Changing a minibinder against methylmalonyl-CoA epimerase from Chloroflexota

Target sequence: MFTHIDHIGIAVDDLDHVLNIYCGIFGLQVTYDESVPEQGTRAIFLSAPSGPDIELLVPLHEESPVGKFLAKRGPGMHHICYAVPNLTAAIEDCLAAGLQMIDTMPRIGAKGKRLAFVHPKAVGGTLIELYEAK

Starting binder: MKYILEKSYEEIVEILKKFVEKFPSFQLNEKENNLGKVALVKDKKRPSFQFSFMKKDEDTVRLNIYLFPNYKDKKTLEKEALYYLEEFLKL

Backbone model:
Amino acid sequence: MFTHIDHIGIAVDDLDHVLNIYCGIFGLQVTYDESVPEQGTRAIFLSAPSGPDIELLVPLHEESPVGKFLAKRGPGMHHICYAVPNLTAAIEDCLAAGLQMIDTMPRIGAKGKRLAFVHPKAVGGTLIELYEAK
Amino acid sequence: MKYILEKSYEEIVEILKKFVEKFPSFQLNEKENNLGKVALVKDKKRPSFQFSFMKKDEDTVRLNIYLFPNYKDKKTLEKEALYYLEEFLKL
């Protein structure tokens, strides 16, 4: 179904501190930094020479989805993103296997890419993103 | 620290190649090239700041400067980053 883990999403409440550690000590590099005010989220991707990226999810306000996550659960791991070559087929396979889906149809996400979320109850409590990468 | 540069992404990349020749303590990372983004990091052992150049339009690039004050204080890093920005702009 999937080819690789694209990124691990982390909700953050202290961006300067997280950047100091992940970039200034661990040596990851900022390769994407975009705000979407209508969604209330700033997404910052941190890259290593190999392996999945780290996506930092910064709320622009408390009522955003990430703001609500932080209020309920605190900062920490938010989701894992798997890259799939064919998102429609991956969704169909998940539905045929009886997995509960948040999105039964692809939608457009960050970087203009197609994605769909699997419900955390379907996979033992982790929010899973399926991301179309060709 | 955020800036808008009135140059194409391709022009920025060519300037960055000259910059790292002049200042070999900097390293260039183009991992996300299909998005028109490149990172310039000083001293990979102890990164103190990063310049991120992100293509905005055919003739403009956004520059973000990130400071990592773990080994030096923030004011010292700001002064150093502005010095290197000035050197970059001369090329």
């Amino acid at each position: 179904m999937f080819t690789h883990i694209d990124h691990i999403g982390i909700a953050v409440d202290d961006l300067d501190h997280v950047l100091n550690i992940y970039c200034g000590i661990f040596g990851l590099q900022v390769t994407y930094d975009e705000s979407v005010p209508e969604q209330g989220t700033r997404a910052i991707f941190l890259s290593a020479p190999s392996g999945p990226d780290i996506e930092l999810l910064v709320p622009l306000h408390e009522e955003s989805p990430v703001g609500k996550f932080l209020a309920k659960r605190g900062p920490g791991m938010h989701h894992i993103c798997y890259a799939v070559p064919n998102l429609t087929a991956a969704i169909e396979d998940c539905l045929a296997a009886g997995l509960q889906m948040i999105d039964t149809m692809p939608r457009i996400g960050a970087k203009g890419k197609r994605l769909a979320f699997v419900h955390p109850k379907a996979v033992g409590g982790t929010l899973i993103e399926l991301y179309e990468a060709k | 620290m955020k800036y808008i540069l009135e140059k194409s992404y391709e022009e920025i990349v060519e300037i960055l190649k000259k910059f790292v020749e002049k200042f070999p303590s900097f390293q260039l990372n183009e991992k996300e090239n299909n998005l028109g983004k490149v990172a310039l990091v000083k001293d990979k052992k102890r990164p103190s700041f990063q310049f991120s150049f992100m293509k905005k339009d055919e003739d403009t690039v956004r520059l973000n400067i990130y400071l990592f004050p773990n080994y030096k204080d923030k004011k010292t890093l700001e002064k150093e980053a502005l010095y290197y920005l000035e050197e970059f702009l001369k090329l």

All structures and effects described here come from computational prediction, not from measurement.

What happens when the binder receives F68M/P69N? In this loop, F68 rests against L19, C23 and G24 of a target helix, and P69 against the target's N20. The mutant ranks lower than the starting design. It has no reliably predicted placement, so its contacts cannot be read. Losing the ring, the proline's rigidity or both may be responsible.

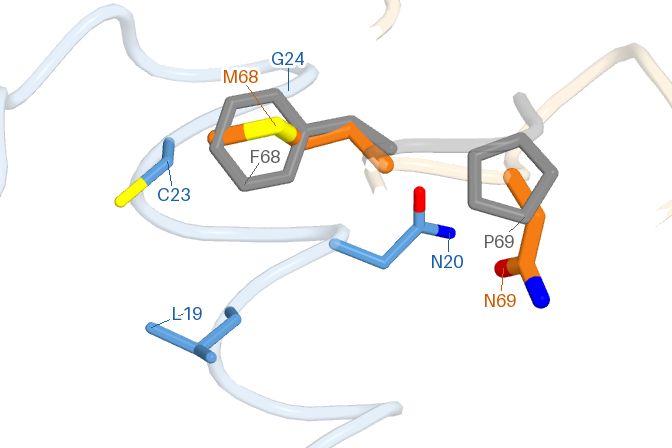
F68M/P69N near target L19, N20, C23 and G24, with old side chains in gray, new ones in orange and target residues in blue. The close-ups each come from a single predicted structure, whose polar contacts are dashed; the discussion ignores those that don't recur across predictions.

How does N70I/L91Q fare? The binder's N70 hydrogen-bonds to the backbone of target N20 and touches N20 and I25, while L91 has no lasting contact. The pair is predicted to be neutral and is set aside. I70 lies against target N20, G24 and I25, so added nonpolar contact may offset the lost hydrogen bond. Q91 stays clear of the target.

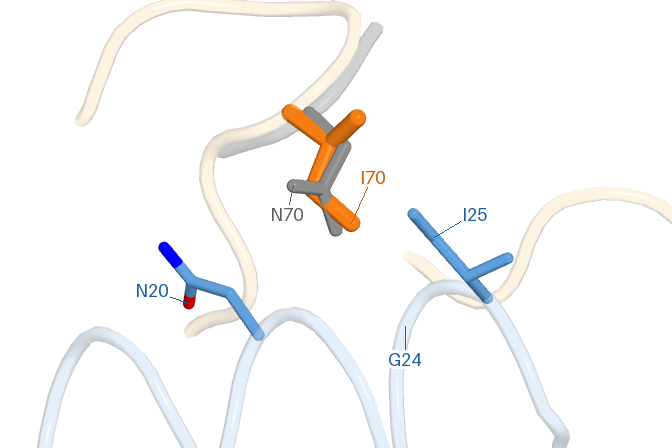
N70I with target N20, G24 and I25.

What about F68Y/Y71T? Binder F68 covers target L19, C23 and G24, and Y71 only grazes G24 and I25. The ranking is essentially unchanged, and the starting design stays. Y68 covers the same residues, suggesting that either ring fits, while T71 gives up a contact that was marginal anyway.

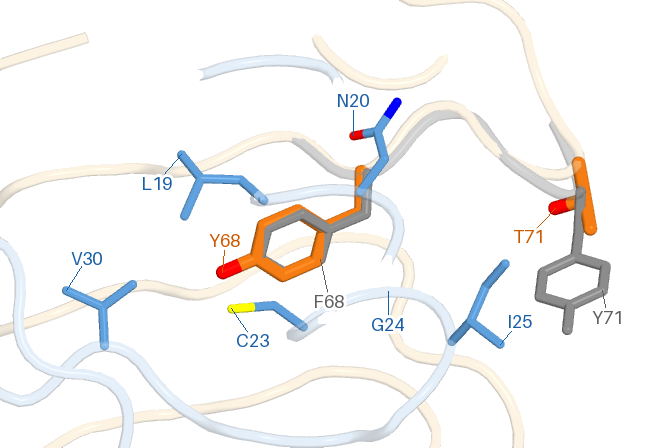
F68Y/Y71T with target L19, N20, C23, G24, I25 and V30.

What does Y66K do? From a binder strand, Y66 leans on target V30 and hydrogen-bonds to D33. The mutant underperforms in silico by a wide margin, and no dependable pose emerges. Lysine could in principle pair with the aspartate, but it probably cannot replace a rigid ring that covers a valine while holding a hydroxyl in position.

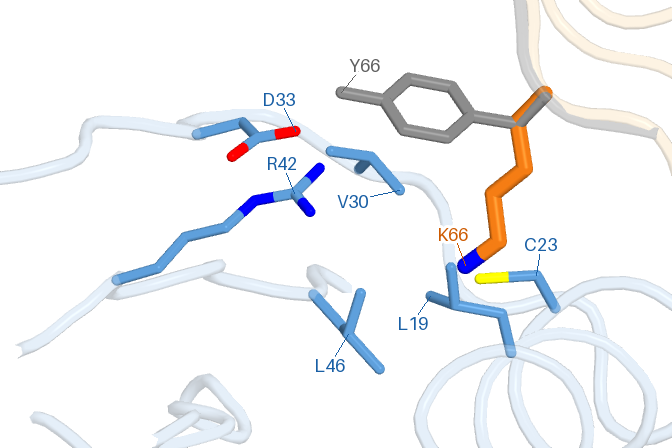
Y66K laid onto the earlier design's pose, with target L19, C23, V30, D33, R42 and L46.

How does the calculation treat N70F, which replaces the binder asparagine bonded to target N20 and touching I25? It disfavors the change. F70 meets target N20, I21 and I25 but makes no hydrogen bond. Since isoleucine is tolerated without that bond, the ring's size or shape is the likelier problem.

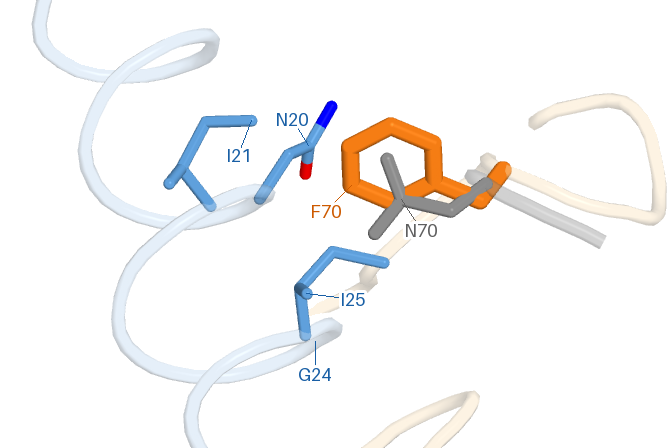
N70F with target N20, I21, G24 and I25.

And N70E, which puts a charge in place of that same asparagine beside target N20 and I25? This mutant also ranks lower. E70 keeps a backbone hydrogen bond with N20 and touches I25, but binder R62 loses its bond to the backbone of target D33. A carboxylate may be poorly suited to this partly nonpolar patch.

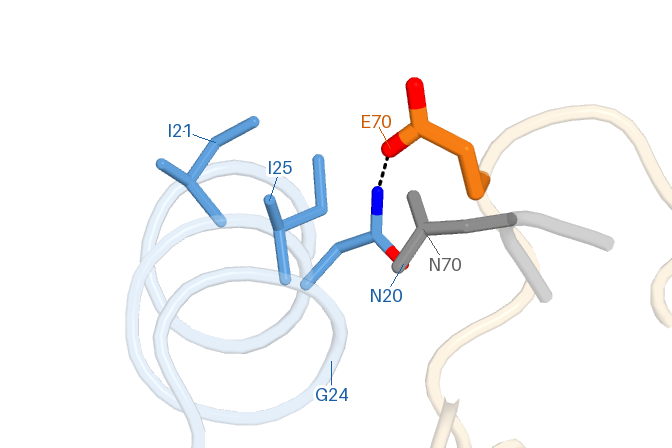
N70E with target N20, I21, G24 and I25.

What follows from K31Y, on a binder strand where the lysine touches only target S47? The mutant outperforms the starting design in silico and becomes the working design. Y31 retains S47, lies against target Q29 and T31, and hydrogen-bonds to Q29. Binder K37, A39 and M54 also pick up contacts along that target strand, so the gain may reflect closer seating of the whole sheet.

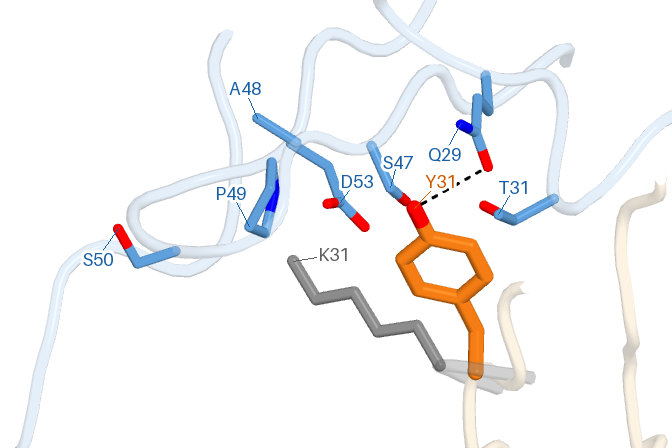
K31Y with target Q29, T31, S47, A48, P49, S50 and D53.

Does P69V matter, given that the binder's proline rests on target N20? The change is predicted to be neutral and is not kept. V69 makes a backbone hydrogen bond with N20, and contacts around target Q29 and T31 pass to different binder residues. Proline itself appears dispensable here.

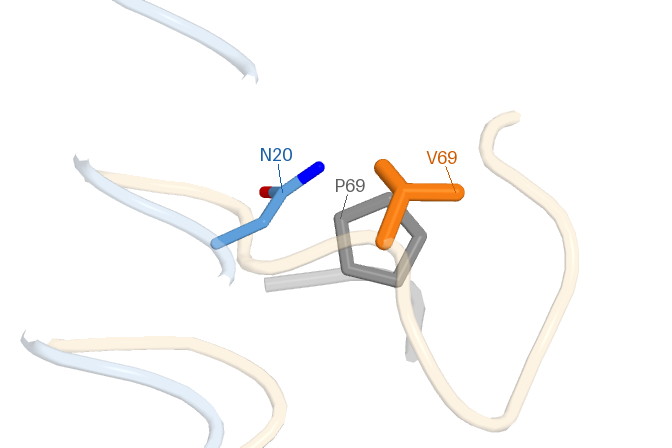
P69V beside target N20.

What comes of N34H/S52K? Binder N34 just brushes target K113, and S52 hydrogen-bonds to the backbone of target V30. The pair is predicted to be deleterious. The binder shifts, with H34 reaching target Y32 and K111 and K52 lying on T31. The bond from position 52 disappears, as does the one between binder Y31 and target Q29. The new contacts apparently fail to compensate, though neither change can be blamed alone.

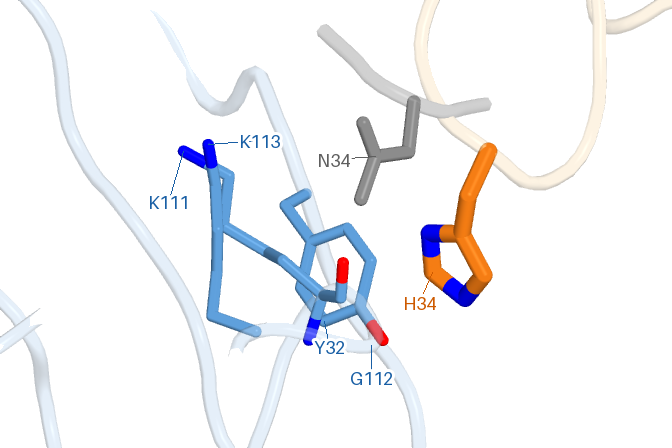
N34H with target Y32, K111, G112 and K113.

How does S52Y/N70D compare? Both original binder residues bond to the target's backbone, S52 at V30 and N70 at N20. The mutant ranks far below the working design. Y52 touches target T31 and bonds to its backbone, while D70 has a backbone bond with N20 but no packing on I25. Binder K37, A39 and M54 lose their contacts. The acid echoes N70E, but the bulky tyrosine may also disturb the sheet.

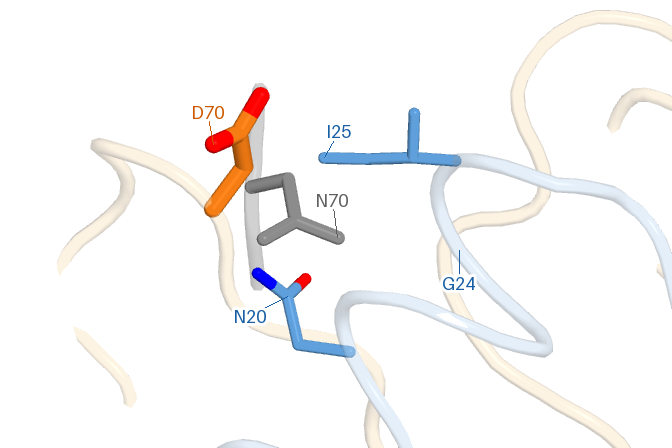
N70D with target N20, G24 and I25.

What if those two binder residues, bonded to target V30 and N20, undergo S52L/N70I instead? The calculation favors this mutant, which becomes the working design. L52 nestles against target V30 and T31, and I70 against N20 and I25. Moderately sized nonpolar side chains seem to fit both surfaces. The earlier neutral mutant containing N70I points toward the leucine, although S52L is never tested alone.

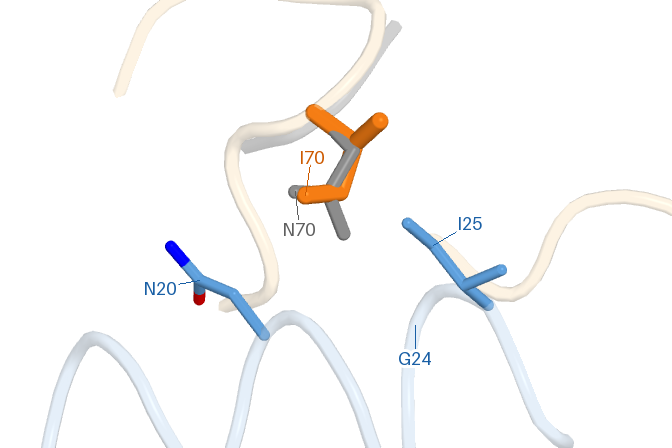
N70I with target N20, G24 and I25.

What is the effect of V41T, in a binder loop where valine touches target Q29? It is predicted to stabilize the complex and joins the working design. T41 hydrogen-bonds to Q29. Threonine has nearly the shape of valine, so it plausibly offers the glutamine's amide a polar partner without needing more room.

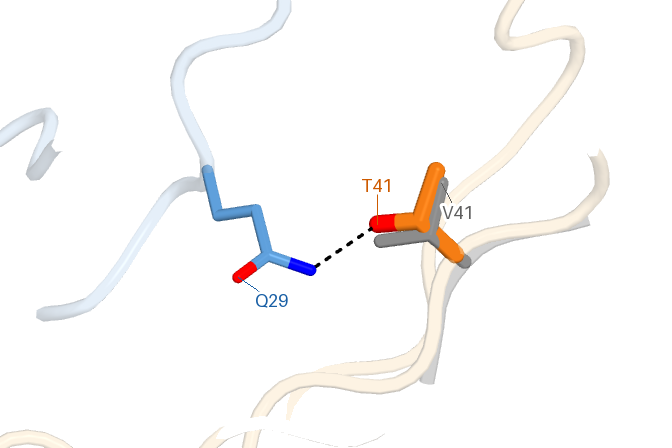
V41T beside target Q29.

How does A39Y turn out, where the binder's small strand residue also sits against target Q29? It is strongly disfavored by the calculation. Y39 bonds to Q29 and touches Q29 and T31, but binder N29 and Y31 both lose their hydrogen bonds to that glutamine. The large ring probably displaces existing partners at a crowded site.

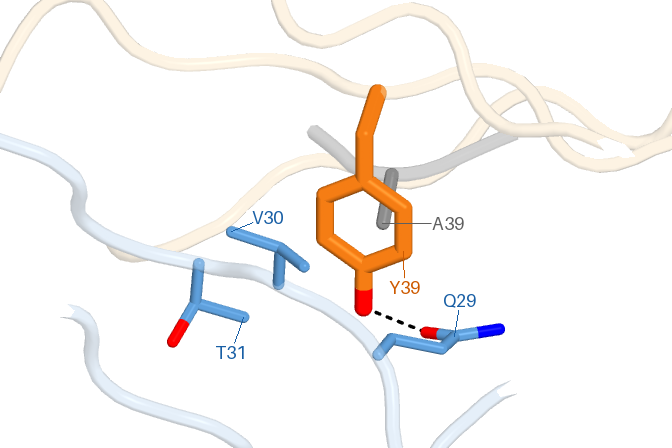
A39Y with target Q29, V30 and T31.

What about A39S/L40I/S48T? Binder A39 contacts target Q29, L40 skims it, and S48 has no regular partner. The mutant underperforms in silico. S39 only grazes target V30, I40 and T48 make no lasting contact, and binder Y31 leaves target S47. Looser packing around Q29 may explain this, but the three effects cannot be separated.

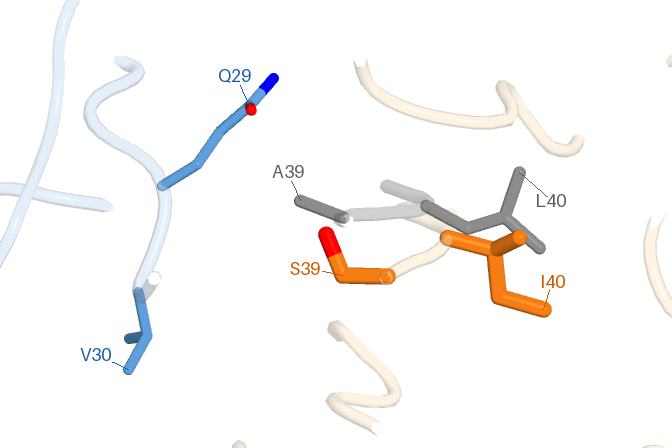
A39S/L40I with target Q29 and V30.

What happens with Y31G? The binder's tyrosine now bonds to target Q29 and touches Q29, T31, S47 and A48. The mutant ranks about level with the working design, which is retained. G31 hardly reaches T31, but binder E32 forms salt bridges with target K111 and K113. These may compensate, so the tyrosine looks like one of several ways to serve this region.

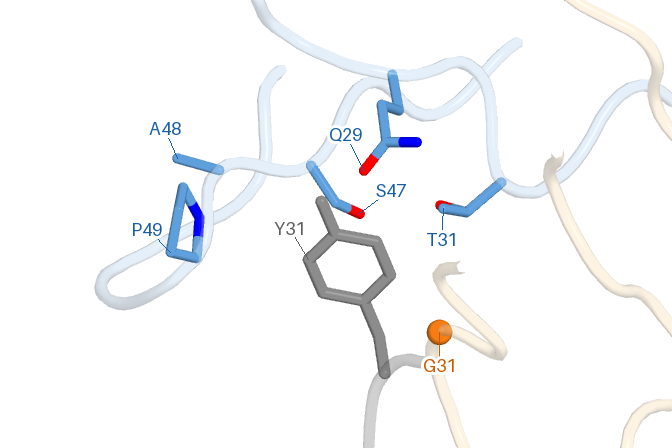
Y31G with target Q29, T31, S47, A48 and P49.

Does L35T/D43T make a difference, when neither binder residue is in steady contact with the target? It is predicted to destabilize the complex substantially. Neither threonine engages the target, and although binder A39 leaves target Q29, binder R62 and N64 gain bonds to D33. The contacts do not explain the drop, which might arise within the binder's own fold.

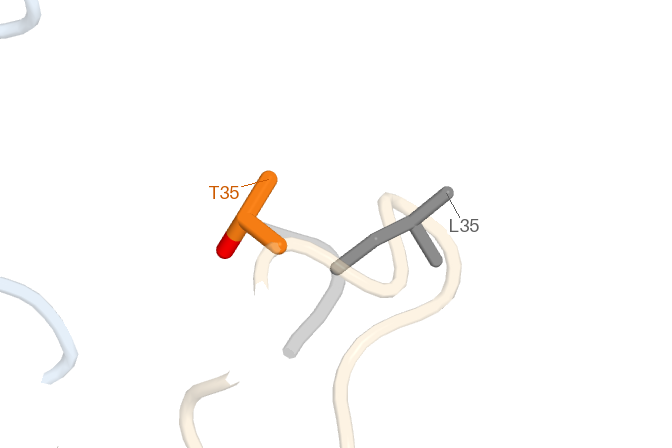
L35T, with no target residue close enough to be drawn.

How does L16A/K37V/F68Y fare? In the binder, helix residue L16 has no target partner, K37 rests on target Y32, and F68 covers L19, C23 and G24. The combination is predicted to be beneficial and becomes the working design. A16 and V37 make no lasting contact, and Y68 keeps the same patch. Binder Q27 gains a bond to target Q29 as T41 loses its own, N34 bonds to the backbone of T31, and R46 meets G24. The benefit may come from this resettling, and no single change can claim it.

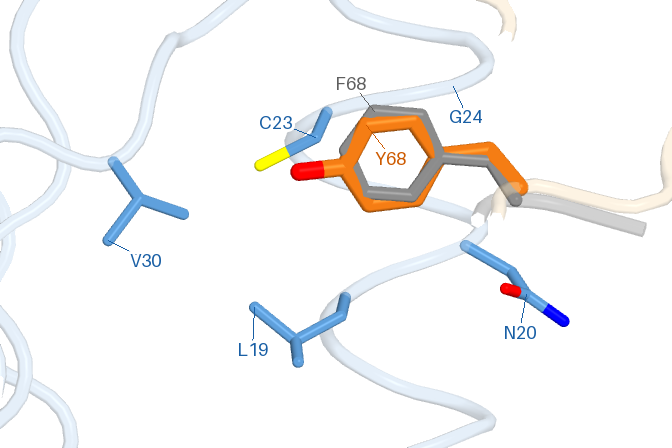
F68Y with target L19, N20, C23, G24 and V30.

What does F23Y/R46K/Y68F do? Binder F23 is off the interface, R46 touches target G24 and I25 and bonds to the I25 backbone, and Y68 covers L19, C23 and G24. The calculation shows no clear preference, so the working design stands. Y23 remains away from the target, K46 keeps the packing without the bond, and F68 covers the same patch, again suggesting that the hydroxyl matters little.

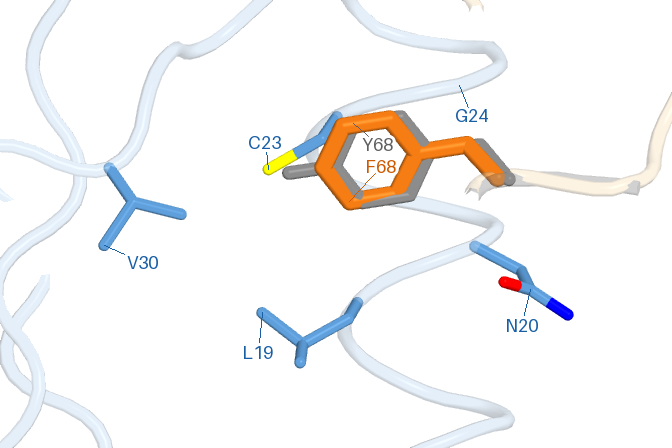
Y68F with target L19, N20, C23, G24 and V30.

The best design overall carries L16A/K31Y/K37V/V41T/S52L/F68Y/N70I. It ranks far higher than the starting binder, and its interface is confidently predicted.

Final binder: MKYILEKSYEEIVEIAKKFVEKFPSFQLNEYENNLGVVALTKDKKRPSFQFLFMKKDEDTVRLNIYLYPIYKDKKTLEKEALYYLEEFLKL

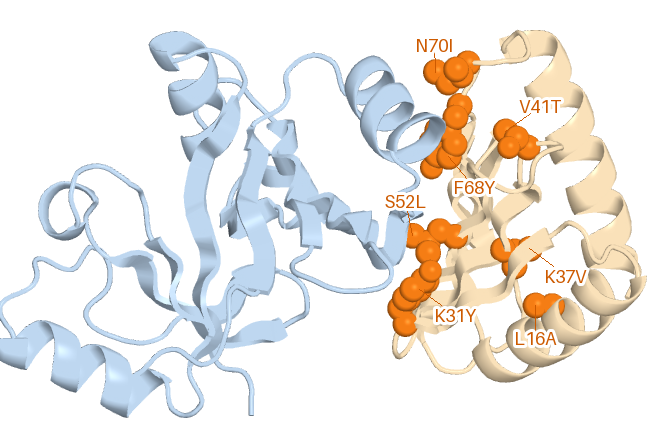
The whole final complex, with the target in pale blue, the binder in pale orange and side chains that differ from the start as orange spheres.

The predictions favor a binder that covers two neighboring target surfaces. On the helix spanning L19 to I25, they favor phenylalanine or tyrosine at binder position 68 and a moderately sized, uncharged residue at 70, either isoleucine or asparagine. Binder R46 and P47 border this patch, and position 69 accepts proline or valine.

Along the target strand from Q29 to E34, they favor tyrosine at binder position 66, covering V30 and bonding to D33, and probably leucine at 52, over V30, T31 and Y32. In the final model, binder Q50 and N34 bond to that strand's backbone, N64 bonds to D33, and R62 pairs with E34. Target Q29 appears to suit neutral polar partners, supplied by binder Q27, N29 and Y31, though the tyrosine is replaceable. Threonine at 41 is favored when introduced, even though its bond does not persist.

The calculations argue against lysine at binder position 66, a large ring at 39, and phenylalanine or an acid at 70. Lysine or tyrosine at 52 and methionine at 68 are suspect, but appear only alongside other changes. Residues away from the interface also deserve care, since changing binder L35 and D43 together carries a large predicted cost.